A loop phenylalanine, ringed by side chains from two binder helices, marks this site on the probable chemoreceptor glutamine deamidase CheD. The binder is a 69-residue minibinder. All structures and binding effects here are computed, and none is measured.

Target sequence: MKVKKIGMADLGALKAPGILTTLGLGSCVGIALYDTVNQIAGLAHIMLPSSKEIRNNKNKAKFADTAIDILVDEMIKLGAKKNNIRAKIAGGSQMFSFNIKNDILKIGERNVEATKKKLRDLNIEIVAEDTGGNYGRTIELDAKDGSLCVKTIGHGSKVI

Starting binder: GEKKRKRIIRKLRKLLKKIRKTPKSRRKAARFHKQAIRLLQQAKDNGVDIEFIIEMIAKLEKAIKIAIM

Folding the sequences together gives this model.
Amino acid sequence: MKVKKIGMADLGALKAPGILTTLGLGSCVGIALYDTVNQIAGLAHIMLPSSKEIRNNKNKAKFADTAIDILVDEMIKLGAKKNNIRAKIAGGSQMFSFNIKNDILKIGERNVEATKKKLRDLNIEIVAEDTGGNYGRTIELDAKDGSLCVKTIGHGSKVI
Amino acid sequence: GEKKRKRIIRKLRKLLKKIRKTPKSRRKAARFHKQAIRLLQQAKDNGVDIEFIIEMIAKLEKAIKIAIM
């Protein structure tokens, strides 16, 4: 069985059997894409909402507005069909509290919002979500059935 | 000024390295969390580049989560 670990600002896809996992989701969002017919899974670990607002934007996997396009393309290369792809998302927490009046440092919320906008623009349905809060998450996407295991410190684990 | 911003950036980088090197402990993770908040607030208040702050937040979040595990 393949286990593919996806680092921060990275993405990957695989065809069943196999598991895609990523650690350390705080303000970052884990974007799990799954083709239910062809059993092809994709996982992205994005850090920032928009590539257009950042000077250092060479790594397109870092941003919600660009990572999803690349991940879909990687899944299609493995045989996925765009119309079969559904999404699950996790992360986007606020682990550090600041004395902040503006929302520029509310990165978790901004990442979730940008991810949802991009997925809607692509007509990709979000079928499950575990976002927000103030704690970290680890996720595991199983390509066999598209289940997403979400593990949190102090809150156990659940499958969505 | 610039000297103070550079000092804050150095302190944040040192904290990240220290968290990564420290054996796992929930008590130490809580202490690191407080230190991170203080330094990140100083970075914001002193005009450290926002891109650096955002990326450092993500790195510290990951490092502190690993320290608890």

At the start, binder helices 2 and 3 meet around that residue, target Phe96, and helix 3 also runs past target Leu48, Ser27 and Ile153. Each round modifies the current lead, initially this design.

## Round 1: Ile57Val

In the Ile57Val variant, predicted recognition of the target is intact, and the lead stays. Although a carbon smaller, valine on helix 3 keeps isoleucine's contacts with target Phe96 and Phe98 and also meets Ile107.

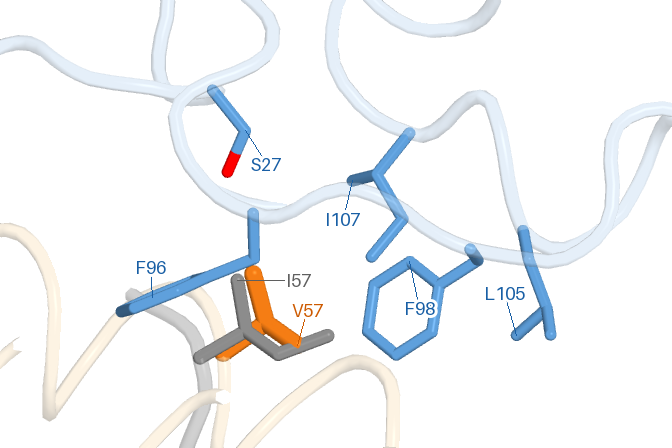
Ile57Val, with the old side chain gray, the new one orange, and target residues including Phe96, Phe98 and Ile107 blue. Dashes in these pictures mark polar contacts in a single prediction; the text follows the consensus of the predictions, so the two can differ.

## Round 2: Lys59Met

Lys59Met is annotated as neutral for predicted affinity and is set aside. Lysine on helix 3 only grazes target Met8, while methionine rests against it, a nonpolar pairing that brings no evident advantage.

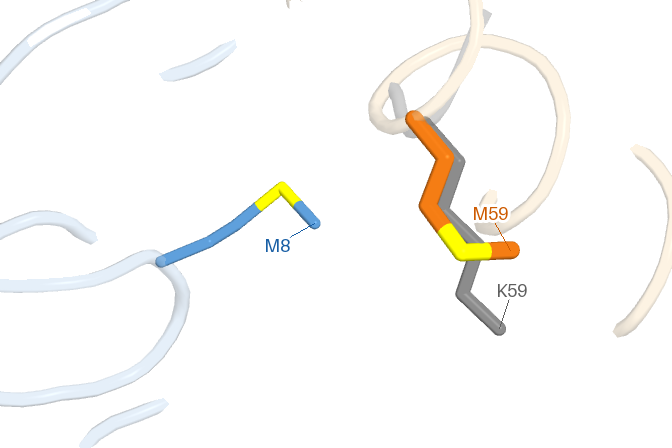
Lys59Met beside target Met8.

## Round 3: Ile37Gln

Per the calculation, Ile37Gln appears to boost binding greatly, and the variant becomes the current lead. Isoleucine on helix 2 simply leans on target Phe96. Glutamine keeps that contact, reaches target Ser97 and hydrogen-bonds to its backbone. That bond, impossible for a hydrocarbon side chain, plausibly explains the gain. Elsewhere, binder Lys44 picks up target Phe98, and binder Ile64 leaves target Phe96.

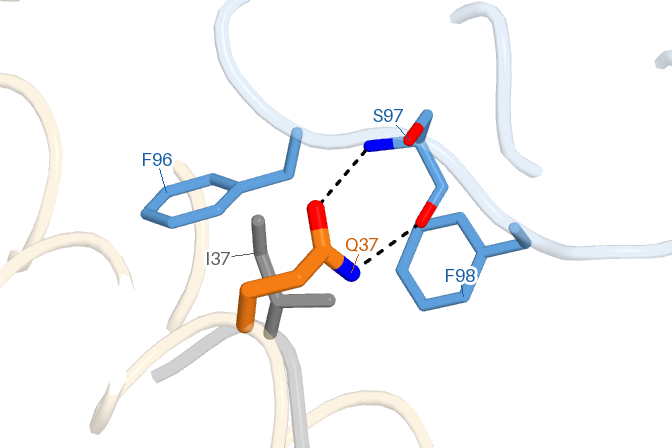
Ile37Gln with target Phe96, Ser97 and Phe98.

## Round 4: Lys44Val + Ile54Leu

For Lys44Val + Ile54Leu, predicted affinity is flagged up, and both replacements enter the lead. On helix 2, Lys44 lies against target Phe98, Asn102 and Leu105; valine exchanges the Asn102 contact for Ile100. On helix 3, Leu54 keeps isoleucine's partners, target Leu48 and Ile107, and adds Leu105. A better match to this hydrophobic surface may be responsible, but neither replacement can be credited alone.

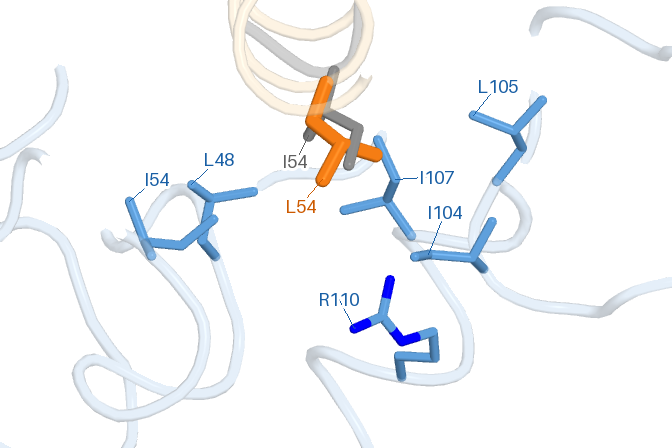
Binder Ile54Leu among target Leu48, Leu105 and Ile107.

## Round 5: Lys62Asn

Against the current lead, the Lys62Asn variant ties on predicted affinity and is not kept. The binder's lysine, on helix 3, touches target Met8 and Gly24. Asparagine stays on Met8 and hydrogen-bonds to the backbone of target Leu23 and Gly24. The new bonds may only repay the cost of stripping water from these polar groups.

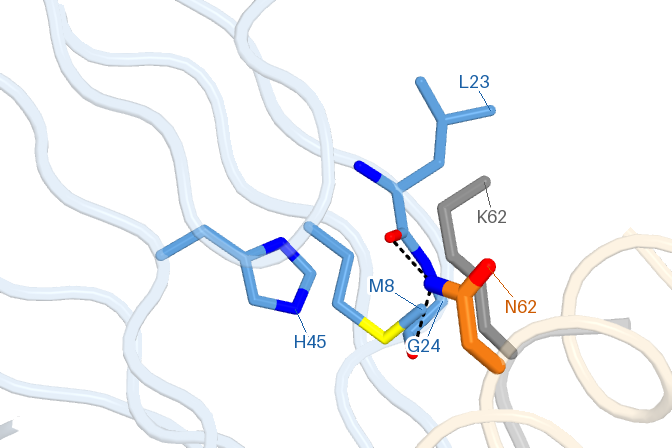
Binder Lys62Asn near target Met8, Leu23 and Gly24.

## Round 6: Ala36Tyr + Gln37Tyr

Bearing Ala36Tyr + Gln37Tyr, the binder is predicted to bind far less strongly, so the lead stands. Both helix 2 positions lose target Phe96, and the pose shifts. Tyr36 finds no lasting partner, while Tyr37 lies on target Phe98 and Ile100 without the Ser97 bond. Binder Leu40 loses both target phenylalanines, and binder His33 its bond to target Met95. A ring may be too bulky for alanine's space, though the paired change leaves the cause open.

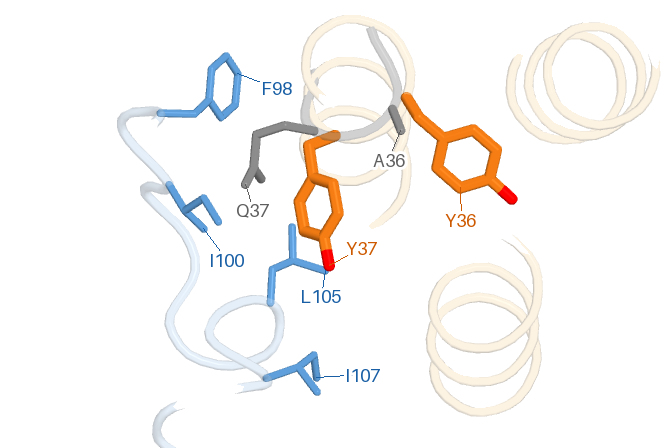
Ala36Tyr + Gln37Tyr, the old binder overlaid on the new pose, with target Phe98, Ile100, Leu105 and Ile107.

## Round 7: Lys65Ile

In the Lys65Ile variant, modelled recognition of the target is better, and the replacement joins the lead. Lysine on helix 3 contacts target Gly24, Leu25, Met95 and Gly136 and hydrogen-bonds to the Leu25 backbone. Isoleucine gives up the bond, keeps those neighbours and adds target Ile153. The patch seems to suit a branched hydrocarbon better than a flexible, charged chain.

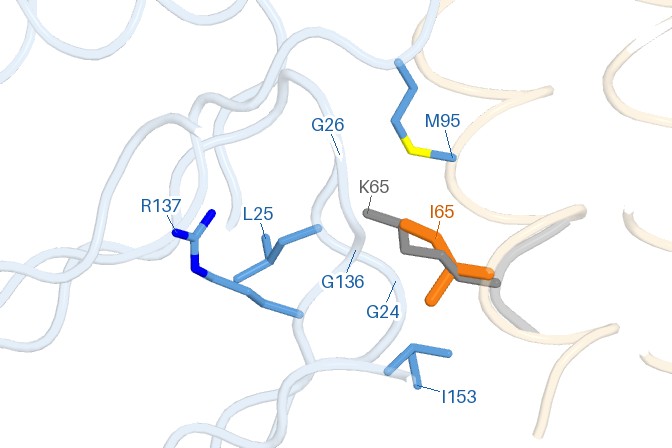
Lys65Ile among target Gly24, Leu25, Met95, Gly136 and Ile153.

## Round 8: Asp45Thr + Ala58Leu

The computed annotation for Asp45Thr + Ala58Leu is affinity-neutral, and neither is retained. Position 45 on helix 2 has no stable target contact either way. On helix 3, Ala58 only brushes the surface, whereas leucine reaches target Ser27, Cys28, Met47, Leu48 and Ile107. Binder Glu55 and Lys59 lose their packing on target Met47 and Met8, respectively, which may offset the added burial.

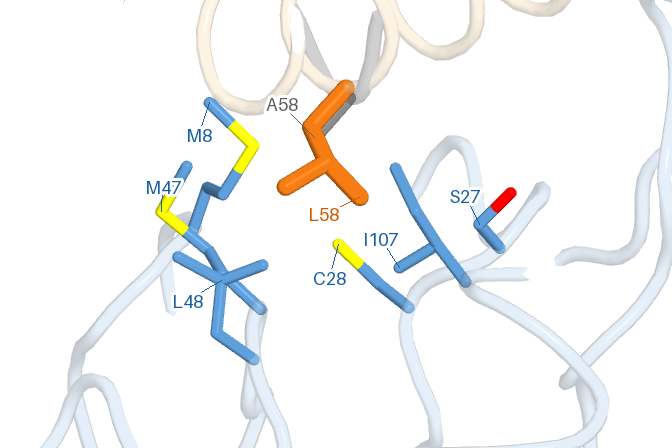
Ala58Leu with target Ser27, Cys28, Met47, Leu48 and Ile107.

## Round 9: His33Leu

Per the prediction, His33Leu appears neutral, leaving the lead unchanged. Leucine on helix 2 keeps the contact with target Phe96 but cannot make histidine's hydrogen bond to the target Met95 backbone. That bond seems dispensable when leucine fills the position.

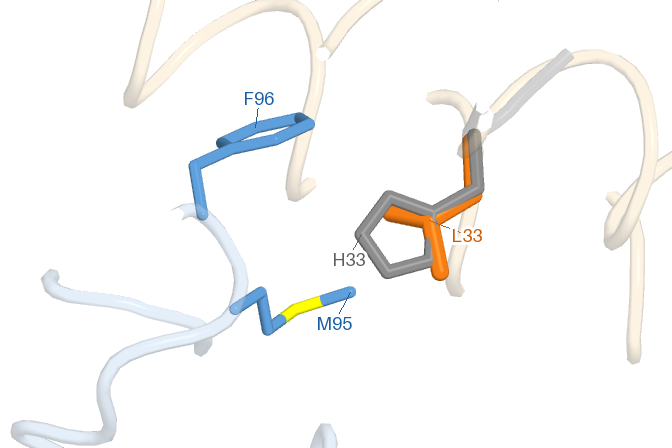
His33Leu beside target Met95 and Phe96.

## Round 10: Glu55Phe

The predicted affinity flag for Glu55Phe is flat, so glutamate stays. From helix 3, it touches target Met47 and forms a salt bridge with target Lys62. Phenylalanine instead spreads over target Met47, Leu48, Ile54, Asn56 and Lys62, apparently trading the charge pair for packing of similar worth.

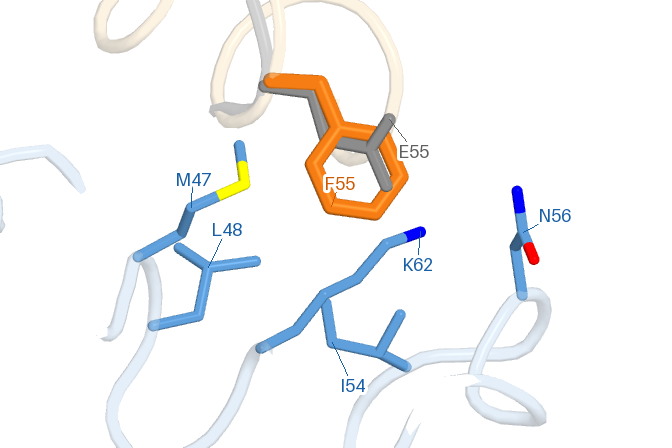
Glu55Phe with target Met47, Leu48, Ile54, Asn56 and Lys62.

## Round 11: Asp49Glu

Set against the current lead, Asp49Glu draws level on computed affinity and is dropped. Either acid in this binder loop forms a salt bridge with target Arg55, so the extra methylene seems to matter little.

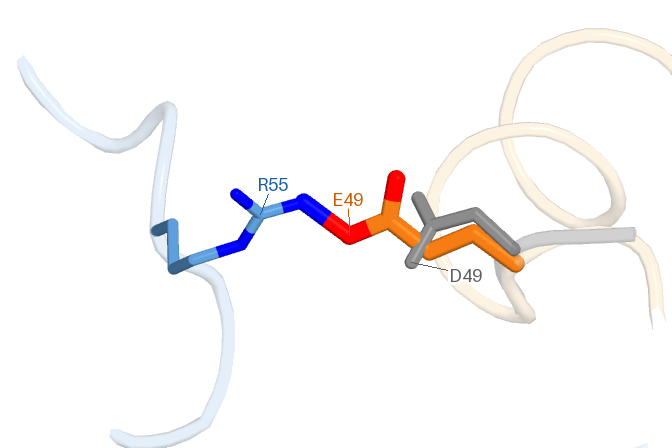
Asp49Glu beside target Arg55.

## Round 12: Glu51Gln + Leu60Met

Carrying Glu51Gln + Leu60Met, the binder is expected to bind about as strongly, and the lead holds. On helix 3, Gln51 keeps glutamate's contact with target Ile54 and its bond to the Asn56 backbone, but lets go of target Arg55. Binder Asp49 loses its salt bridge to that arginine too. Met60, like leucine, touches target Phe96. The charge pairs look expendable, unless methionine compensates.

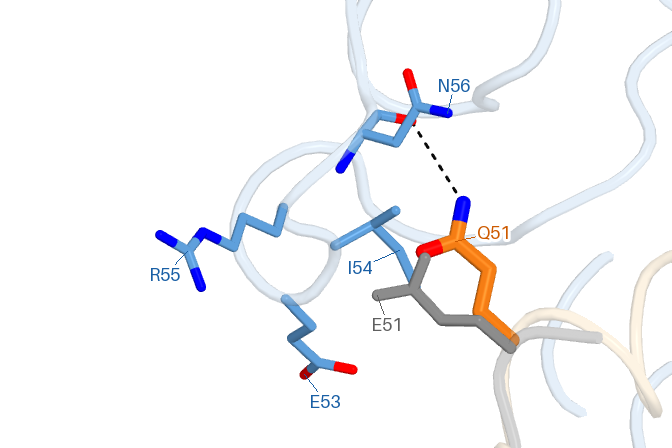
Glu51Gln near target Ile54, Arg55 and Asn56.

## Round 13: Gln37Tyr + Leu54Met

In the Gln37Tyr + Leu54Met variant, predicted recognition is essentially unchanged, and neither replacement is adopted. Tyr37 lies along target Phe96, Ser97 and Phe98 and preserves the Ser97 backbone bond. Met54 keeps leucine's contacts with target Leu48 and Ile107. Tyrosine can thus fit at 37, which points to Tyr36 as the likelier problem in round 6, although the backgrounds differ.

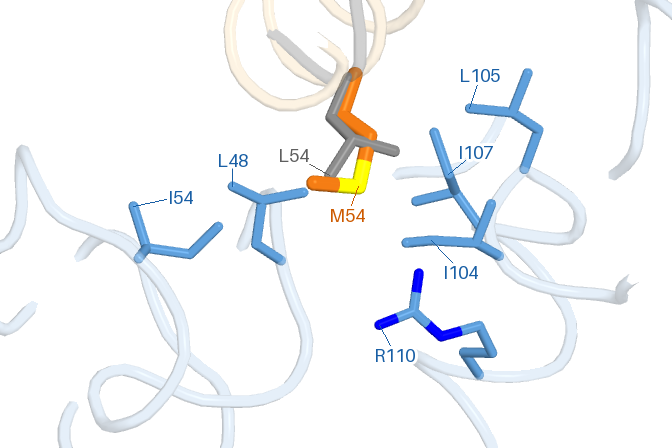
Binder Leu54Met among target Leu48, Leu105 and Ile107.

## Round 14: Lys62Asn

Lys62Asn, now alongside binder Ile65, is again annotated as neutral for predicted affinity and left out. Asparagine once more keeps target Met8 and adds backbone bonds to target Leu23 and Gly24, with no clear advantage over lysine.

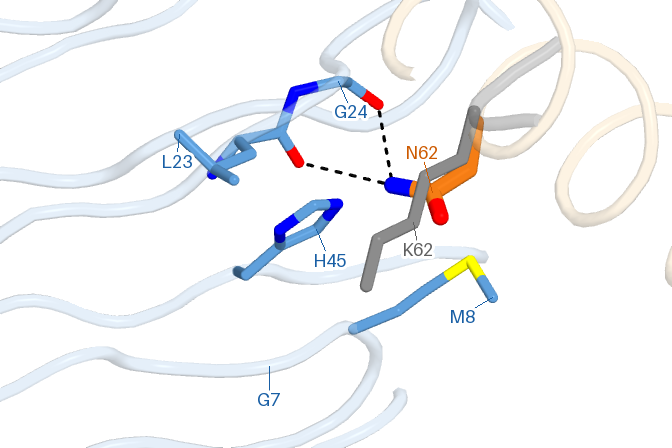
Binder Lys62Asn with target Gly7, Met8, Leu23, Gly24 and His45.

## Round 15: Leu40Phe

By the model, Leu40Phe appears neutral for binding, and leucine remains. Both side chains reach target Phe96 and Phe98 from helix 2. With the larger ring present, binder Leu60 loses target Phe96, perhaps because the space around it is already well occupied.

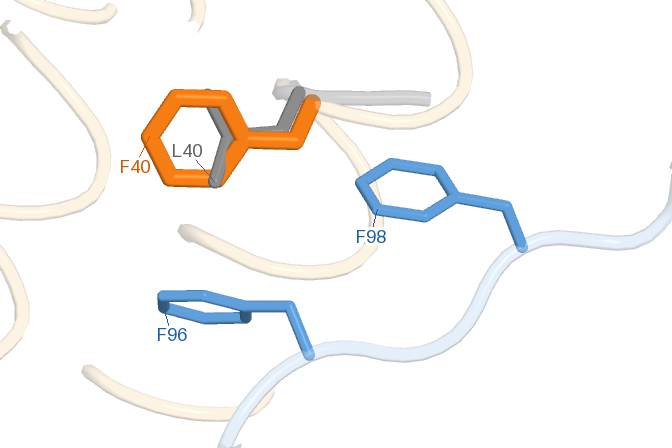
Leu40Phe beside target Phe96 and Phe98.

## Round 16: Glu51Asp + Glu61Asp

For Glu51Asp + Glu61Asp, computed affinity reads flat, and the lead keeps both helix 3 glutamates. Asp51 retains the salt bridge to target Arg55 but loses the bond to Asn56. Asp61 no longer packs against target Ser27 or Phe96, yet still hydrogen-bonds to the backbone and side chain of Ser27. The shorter acids preserve most polar links, which may explain the tie.

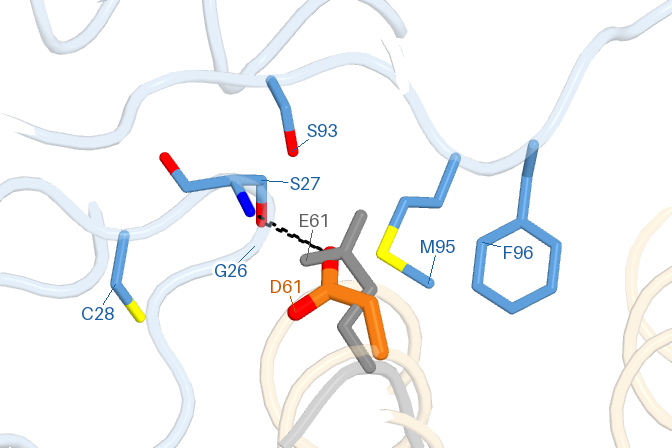
Glu61Asp with target Gly26, Ser27, Met95 and Phe96.

## Round 17: Leu54Val

Against the current lead, Leu54Val ties on predicted affinity and is not carried forward. Valine still reaches target Leu48 and Ile107, suggesting that this binder position accepts nonpolar side chains of several sizes.

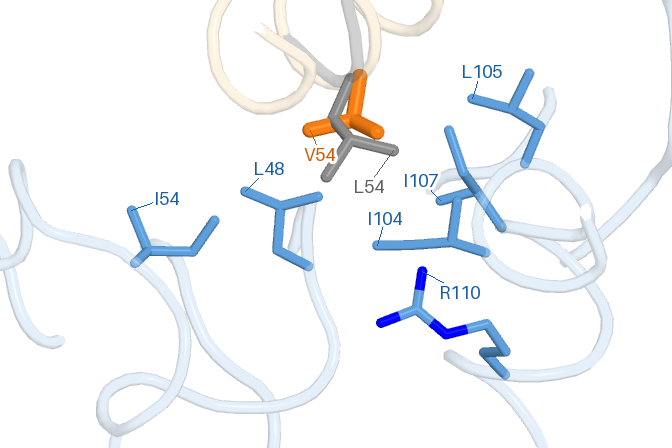
Binder Leu54Val near target Leu48, Leu105 and Ile107.

## The lead and the site

The best design overall carries Ile37Gln + Lys44Val + Ile54Leu + Lys65Ile. It is predicted to bind far better than the start, and its interface is modelled with confidence.

Final binder: GEKKRKRIIRKLRKLLKKIRKTPKSRRKAARFHKQAQRLLQQAVDNGVDIEFILEMIAKLEKAIIIAIM

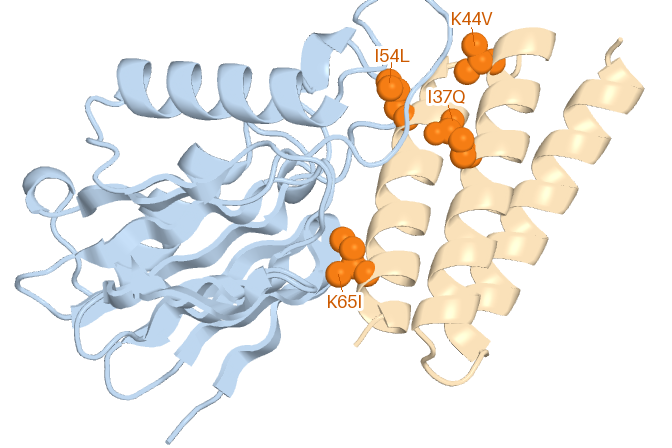
The whole final complex, target pale blue and binder pale orange, with side chains that differ from the start as orange spheres.

The predictions favor a binder that surrounds target Phe96 and Phe98 with nonpolar side chains, here binder Ala36, Leu40, Ile57 and Leu60, while position 37 hydrogen-bonds to the target Ser97 backbone. Glutamine supplies that bond, as can tyrosine. They also favor isoleucine over lysine at binder position 65, facing target Met95 and Ile153, and the binder pair Val44 and Leu54, facing target Phe98, Ile100, Leu48 and Ile107. An acid at binder position 61 bonds to target Ser27 at either length, though no other chemistry is tested there.

Extra packing at binder positions 55, 58 and 59, or extra hydrogen bonds at 62, brings no clear predicted gain. The changes to avoid are a return to isoleucine at 37 or lysine at 65, and bulky rings at 36 and 37 together, with 36 probably best kept small.